The target is a transcriptional regulator with an XRE-family helix-turn-helix domain, from Thermoactinomycetaceae; proteins of this family typically bind DNA. The sequence used here may be only one domain of it.

Target sequence: MDNIVDFLKFHRKKVGLTQRQVAKLLGISRAFYSNIEGGRRKTPYENIYQLAEILEVNVETLLHYYAFRWRVWKGEEAL

The binder is a nanobody, a single antibody domain that reaches its target mainly through three loops, CDR1 to CDR3. Residues of both chains are numbered sequentially along the sequences shown.

Starting nanobody: QVQLVESGGGSVQAGGSLRLSCVASGDTSKINSMGWFRQAPGKEREGVAALLRSDGLTYYADSVKGRFTVSLDNAKNTVYLQMNSLKPEDTALYYCAAFEFKILGSRTVTIKEYWGQGTQVTVSA

The site lies toward the end of the target chain. One helix offers Y49, and the next offers E60, L63, H64, Y65, A67 and F68, with R71 just beyond. It is a largely greasy, aromatic surface with a few charges around it. At the start, the nanobody covered it with L52, L57 and Y59 from CDR2 and F99, F101, I103 and V109 from CDR3, while N32 and S33 of CDR1 hydrogen-bonded to target E60 and H64.

Each mutant below was built on the parent sequence, meaning the best design so far. Structures and outcomes alike are computed from predicted complexes, judged at the interface; nothing was measured.

The first mutant, F99R/K102N/R107Y, changed three CDR3 residues and ranked far worse than the parent sequence, which stayed in place. Binder F99 had rested against target A67 and F68, R107 had only grazed the helix around Y49, and K102 had no steady contact. The mutant gave no binding arrangement the model could trust. Putting a positive charge on a greasy patch, with target R71 nearby, may be part of the reason, but the three substitutions were not separated.

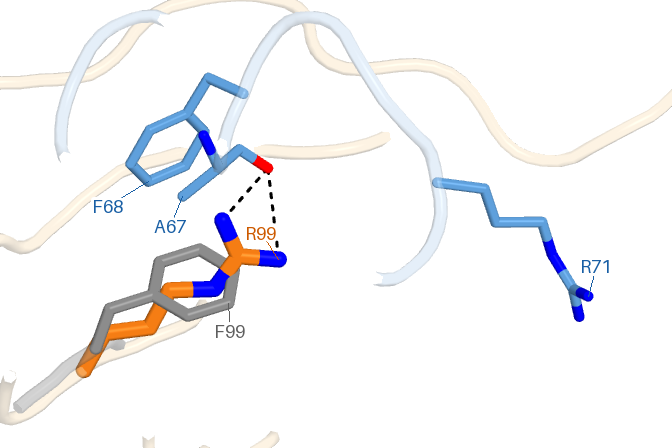
F99R, with the old side chain in gray, the new one in orange and target residues A67, F68 and R71 in blue. Throughout, dashed lines are the polar contacts of just the one model drawn; the discussion ignores those that don't recur across predictions.

Next came F101W, a single CDR3 substitution, and it too was predicted to be very harmful. In the parent sequence, F101 sat against target E60, L63 and H64. With tryptophan the model lost confidence in the whole complex. Both side chains are aromatic, so size is the likelier problem: the larger ring may not fit here.

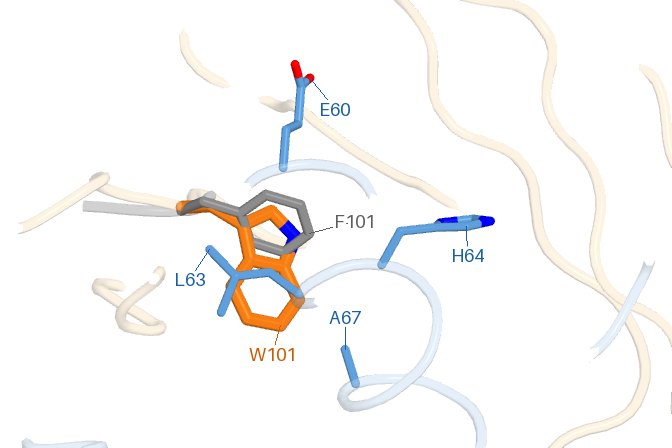
F101W laid onto the earlier design's pose, near target E60, L63, H64 and A67.

L52Y, in CDR2, was expected to be a far weaker binder, and the parent sequence was kept. L52 had lain against target E60 and H64; no reliable pose emerged with tyrosine there. Tyrosine is bulkier and more polar than leucine, which may suit this close-fitting spot poorly.

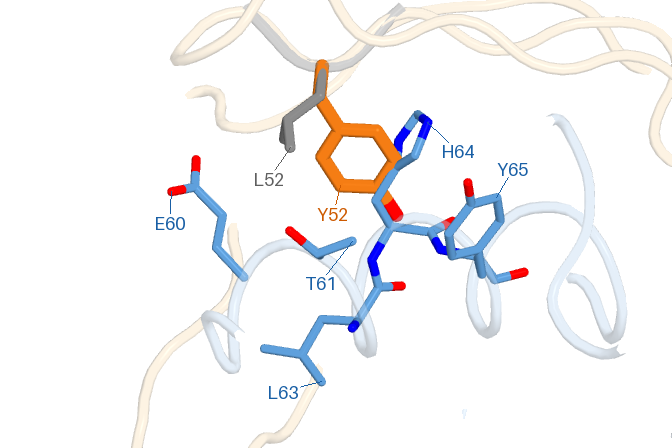
L52Y laid onto the earlier design's pose, near target E60, T61, L63, H64 and Y65.

T110L, near the end of CDR3, ranked far worse as well. T110 had no steady contact with the target, and the mutant's placement was too uncertain to interpret. The contacts do not explain this result.

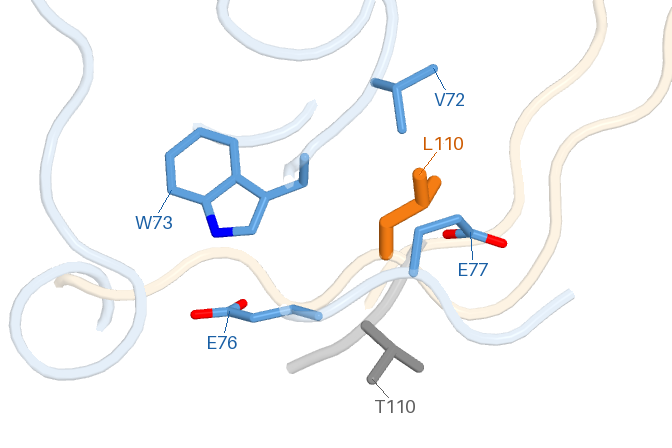
T110L laid onto the earlier design's pose, near target V72, W73, E76 and E77.

The L51I/I103L/R107P/T110M mutant combined one CDR2 substitution with three in CDR3. It ranked better and became the new parent sequence. L103 moved from target Y49 to V59, P107 settled against E46, and M110 gained a light touch on A78, while I51 kept the slight contact with H64 that L51 had made. Nearby, binder S106 now lay against Y49 and the backbone of G105 hydrogen-bonded to it, though Y59 gave up Y65. A closer fit of CDR3 along the Y49 helix may explain the gain, but no single substitution can claim it.

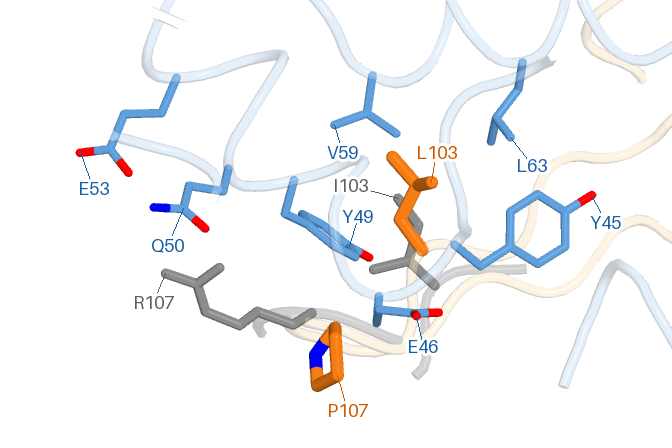
R107P and I103L, near target Y45, E46, Y49, Q50, E53, V59 and L63.

F99Y revisited CDR3 with one substitution, and this one was predicted to be harmless, ranking level with the parent sequence, which was retained. Y99 kept the contacts of F99 with target A67 and F68. The backbone of binder Y60 gained a hydrogen bond to the backbone of D2, but P107 lost E46 and binder R45 came close to the like charge of R71. Keeping an aromatic ring probably preserved what mattered at position 99.

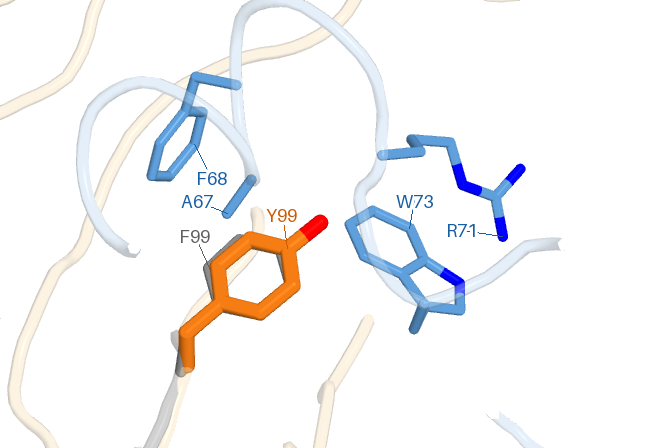
F99Y, near target A67, F68, R71 and W73.

L103I/T108S/M110I/E113D, all in CDR3, ranked worse, so none of the four was carried forward. I103 actually touched more of the target than L103 had, reaching Y49, V59 and L63, and I110 rested on E77. However, the backbone hydrogen bond from binder position 108 to target Y49 disappeared. That loss may have outweighed the added greasy contact, though the mixture leaves this open.

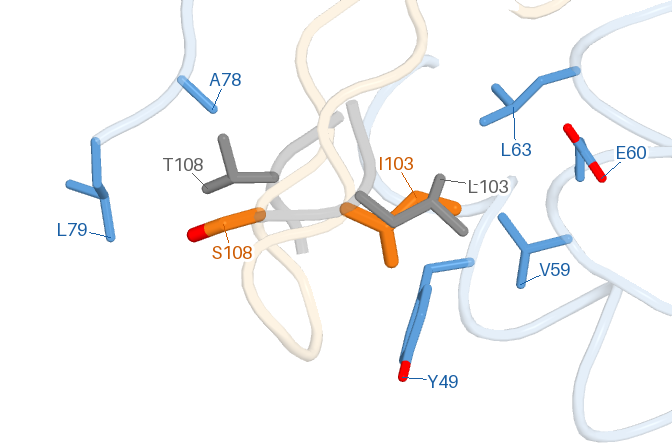
L103I and T108S, near target Y49, V59, E60, L63, A78 and L79.

G35Y placed a large side chain in CDR1 where there had been none, and the mutant ranked far worse. G35 had made only slight contact with target F68, and the model could no longer place the binder with confidence. The likely reason is bulk: glycine leaves room that tyrosine would fill.

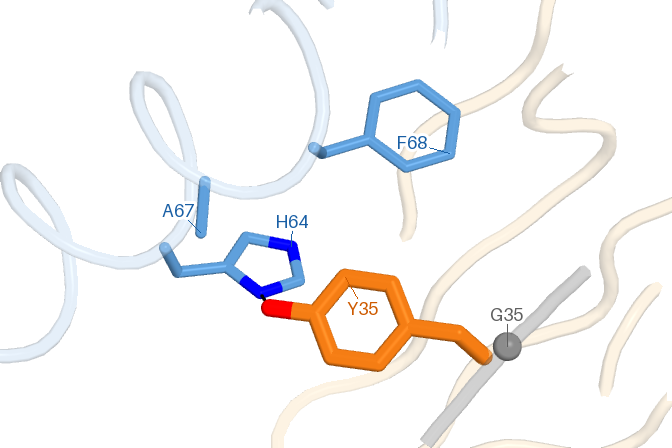
G35Y, near target H64, A67 and F68.

Y59L, a single CDR2 substitution, was predicted to be helpful, and L59 joined the parent sequence. Y59 had lain against target N3, F68 and R69; L59 instead met D2, H64, Y65 and F68. The backbone of binder Y60 now hydrogen-bonded to D2, V109 reached I48 and I111 reached L63. There were costs, including F99's contact with F68 and the backbone bond from G105 to Y49. A compact, greasy side chain may simply nestle better among these aromatic residues than tyrosine did.

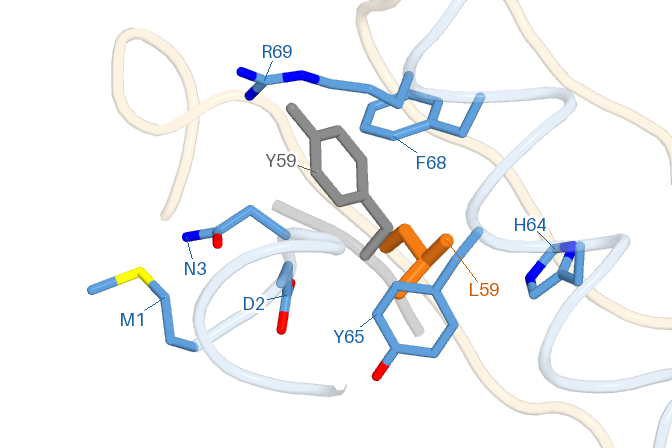
Y59L, near target M1, D2, N3, H64, Y65, F68 and R69.

T58G/L103Y/S106I, spanning CDR2 and CDR3, ranked about the same as the parent sequence and was not adopted. T58 had made only slight contact with target D2, and G58 made none. Y103 rested on L63, where L103 had touched Y49, V59 and L63 lightly, and I106 kept the contact of S106 with Y49. At the target's first residues, binder K65 lost its salt bridge with D2, while the side chain of D62 gained a hydrogen bond to the backbone of M1. Gains and losses seem to have balanced.

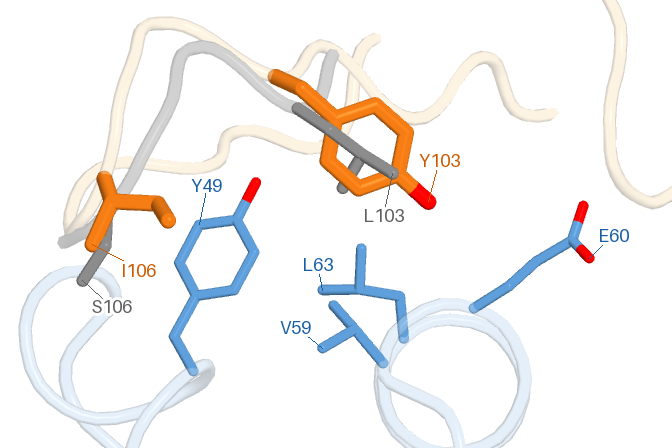
L103Y and S106I, near target Y49, V59, E60 and L63.

S33Q/S54Y/L57I/S106Y touched all three loops and was expected to be a much weaker binder, leaving the parent sequence in place. Several contacts looked sound: Q33 still hydrogen-bonded to target H64, I57 matched L57 against H64, and Y106 reached both Y49 and E53. But S54 had hydrogen-bonded to E60, and Y54 had no steady contact; L52 also lost E60. The loss of polar partners for that acid may have hurt, although the four substitutions cannot be told apart.

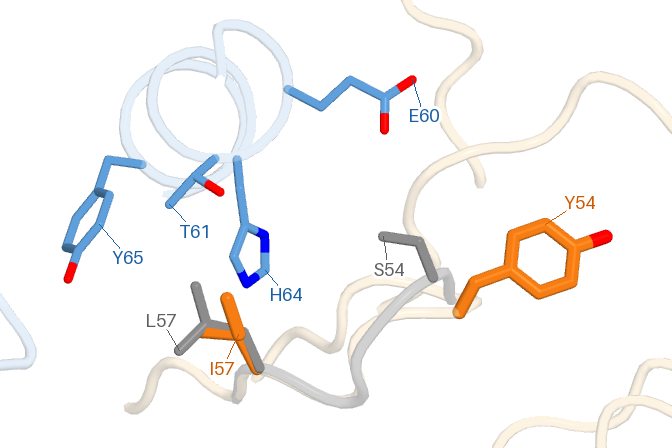
L57I and S54Y, near target E60, T61, H64 and Y65.

L59G/F101Y/L103Y ranked far worse too. Y101 kept target E60, L63 and H64 and added A67, and Y103 made fuller contact with Y49, V59 and L63. At position 59, though, the firm contacts of leucine with D2, H64 and F68 shrank to slight ones, and Y65 was lost. Glycine has no side chain with which to cover a greasy surface, a plausible cause that this mixture cannot prove.

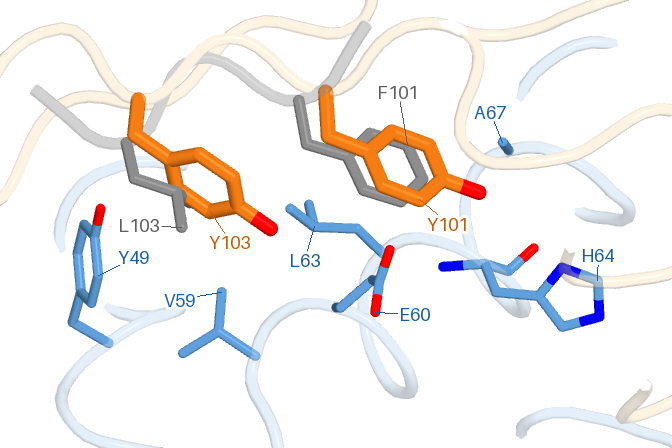
F101Y and L103Y, near target Y49, V59, E60, L63, H64 and A67.

N32Q/T58I/L103F/P107K was predicted to be harmless overall, with no clear change in rank, and the parent sequence stood. Q32 lost the hydrogen bond that N32 had made to target E60, I58 had no steady contact, and K107 only skimmed the Y49 helix where P107 had rested on E46. In return, F103 settled against V59 and binder V109 reached L63. The added greasy contact may have offset the lost polar one.

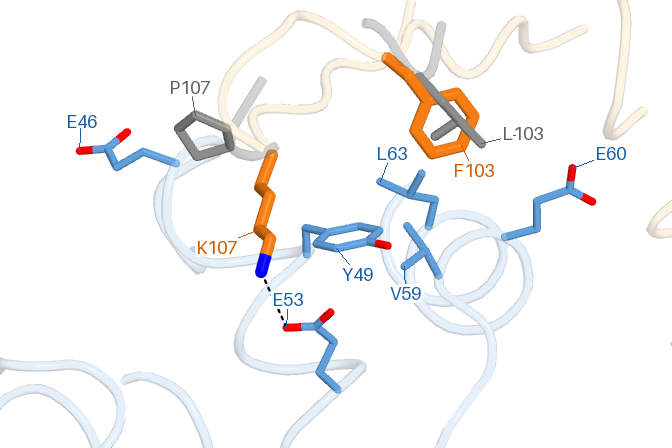
P107K and L103F, near target E46, Y49, E53, V59, E60 and L63.

A50E/L57P/F99L, two substitutions in CDR2 and one in CDR3, ranked far worse. E50 lay against target H64 and F68, where A50 had met F68 alone. P57 kept the backbone hydrogen bond to H64, but L99 made only slight contact with A67, and binder S33 lost its hydrogen bond to H64. A negative charge set against the F68 ring is a reasonable suspect, though not an isolated one.

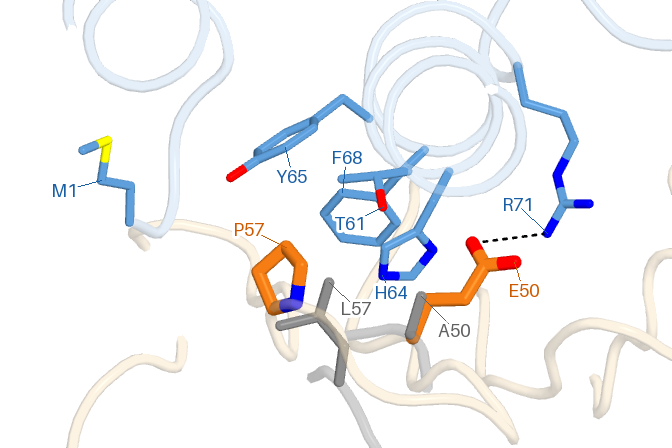
L57P and A50E, near target M1, T61, H64, Y65, F68 and R71.

N32L/S54V/L59F/F101W was also expected to be a far weaker binder, and its pose could not be trusted. N32 and S54 had both hydrogen-bonded to target E60, L59 had covered D2, H64, Y65 and F68, and F101 had sat against E60, L63 and H64. Leucine and valine side chains cannot form those hydrogen bonds. F101W had also done great harm alone in an earlier parent sequence, so it may account for much of this result.

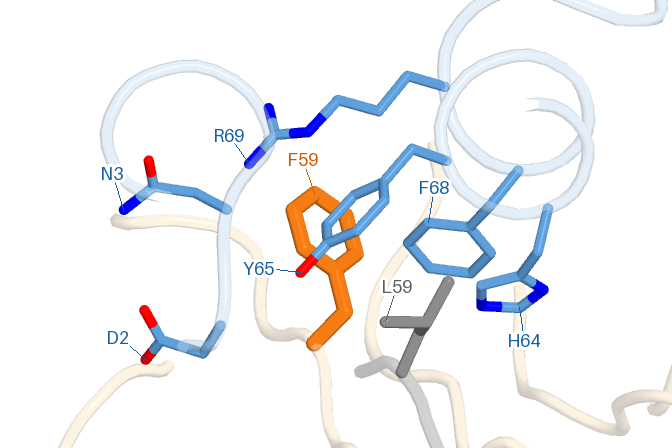
L59F, near target D2, N3, H64, Y65, F68 and R69.

L59Y/F99M/P107A/V109M ranked worse, and the binder shifted on the target. Y59 touched only F68 and R69, giving up D2, H64 and Y65. M99 held A67 and regained F68, but A107 made only slight contact with the Y49 helix, and M109 swapped Y45, I48 and Y49 for L63. The return of the larger, more polar tyrosine at position 59 fits the decline, but it had three companions.

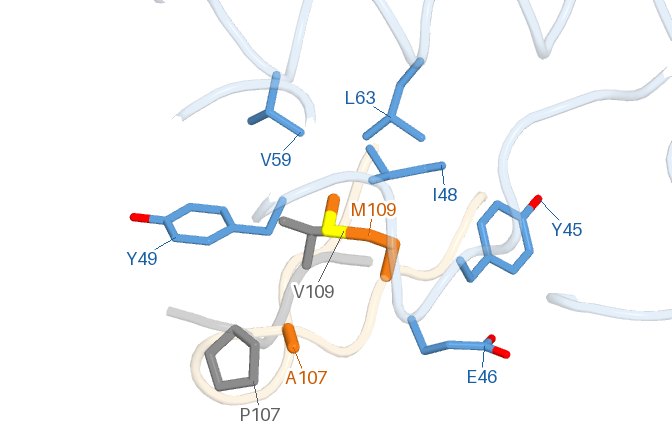
V109M and P107A, near target Y45, E46, I48, Y49, V59 and L63.

N32L/I51T/L59I was predicted to be harmful, though not drastically so, and was set aside. I59 touched the same target residues as L59, and T51 kept the slight contact with H64. L32 lay against E60 but lost the hydrogen bond of N32, L52 let go of E60, and the backbone bond from Y60 to D2 vanished. Weaker polar contact with these two acids may explain the drop.

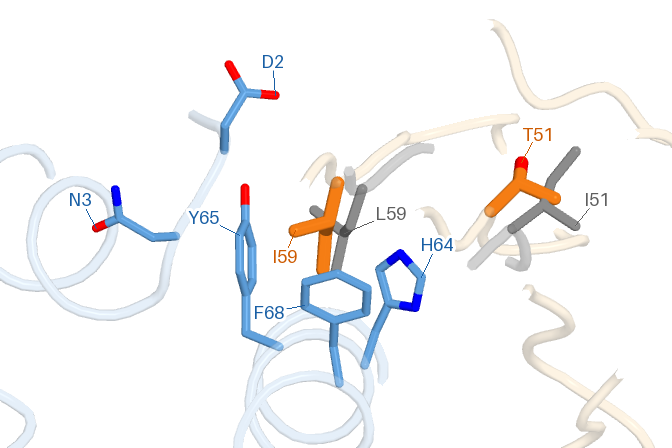
L59I and I51T, near target D2, N3, H64, Y65 and F68.

L52V/T58K/S106R ranked far worse, again without a dependable pose. L52 had lain against target E60 and H64, S106 against Y49, and T58 had only brushed D2. Valine is smaller than leucine and may fill the space at position 52 less well, but the two new positive charges came with it, and the contacts cannot divide the blame.

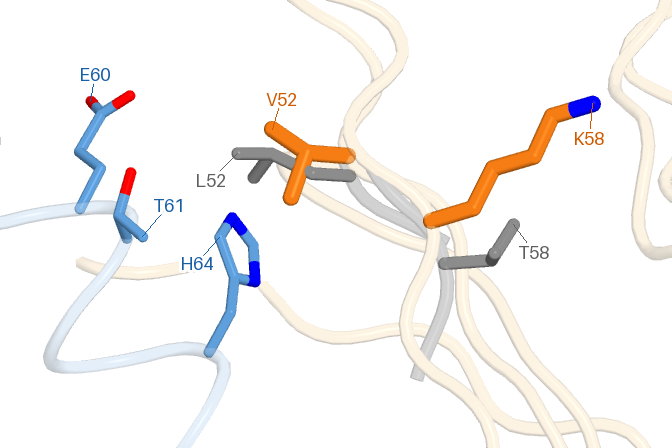
L52V and T58K, near target E60, T61 and H64.

G105R/P107R/E113R put three arginines into CDR3. The mutant ranked better than the parent sequence and replaced it. R107, the residue the starting nanobody had carried here, now rested on target Y49 and formed a salt bridge with E53. E113 had paired with R71; R113 instead paired with E77 and lay against W70. R105 had no steady contact. Binder F101 also reached A67, V109 reached L63 and W115 reached W70, while S106 lost Y49. Positive charges meeting target acids offer a sensible explanation for the three together.

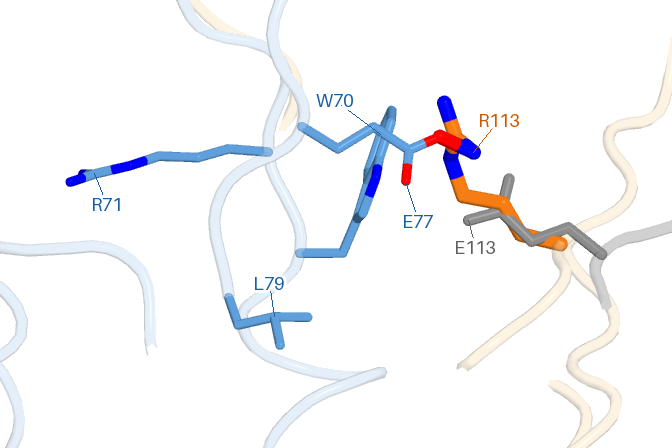
E113R, near target W70, R71, E77 and L79.

That mutant was the last and the best, ranking far above the starting nanobody, with a confidently predicted interface. It differs from the start by L51I, Y59L, I103L, G105R, T110M and E113R.

Final nanobody: QVQLVESGGGSVQAGGSLRLSCVASGDTSKINSMGWFRQAPGKEREGVAAILRSDGLTLYADSVKGRFTVSLDNAKNTVYLQMNSLKPEDTALYYCAAFEFKLLRSRTVMIKRYWGQGTQVTVSA

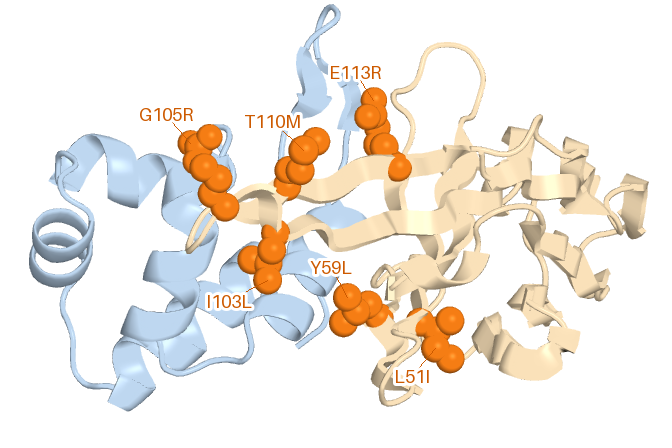
The whole final complex, with the target in pale blue, the binder in pale orange and the side chains that differ from the start as orange spheres.

Overall, the predictions favor a binder with a greasy core and a charged, polar rim. For the core, they favor leucine at position 52 and phenylalanine at 101, against target E60, L63 and H64; L52Y and F101W were each very harmful alone. At 59, leucine beat tyrosine in a direct comparison, while glycine, isoleucine and phenylalanine appeared only in losing mixtures. Position 99 accepts phenylalanine or tyrosine beside A67, and position 103 seems tolerant, since tyrosine and phenylalanine both appeared in mutants that held level.

Around the rim, arginines at 107 and 113 are favored opposite E53 and E77, though they were tested only together and with G105R. Hydrogen bonds from N32 and S54 to E60 look useful, but the one from N32 is perhaps not essential, as a mutant without it held its rank. Contact with D2, through the backbone of Y60 and the side chain of K65, marks another edge worth keeping.

The predictions advise against bulk at G35 and, more tentatively, against charge at 50 or 99, where the target is greasy. Position 110 calls for caution: methionine arrived in a winning mixture, yet leucine alone ranked far worse in the starting nanobody, for reasons the contacts do not show.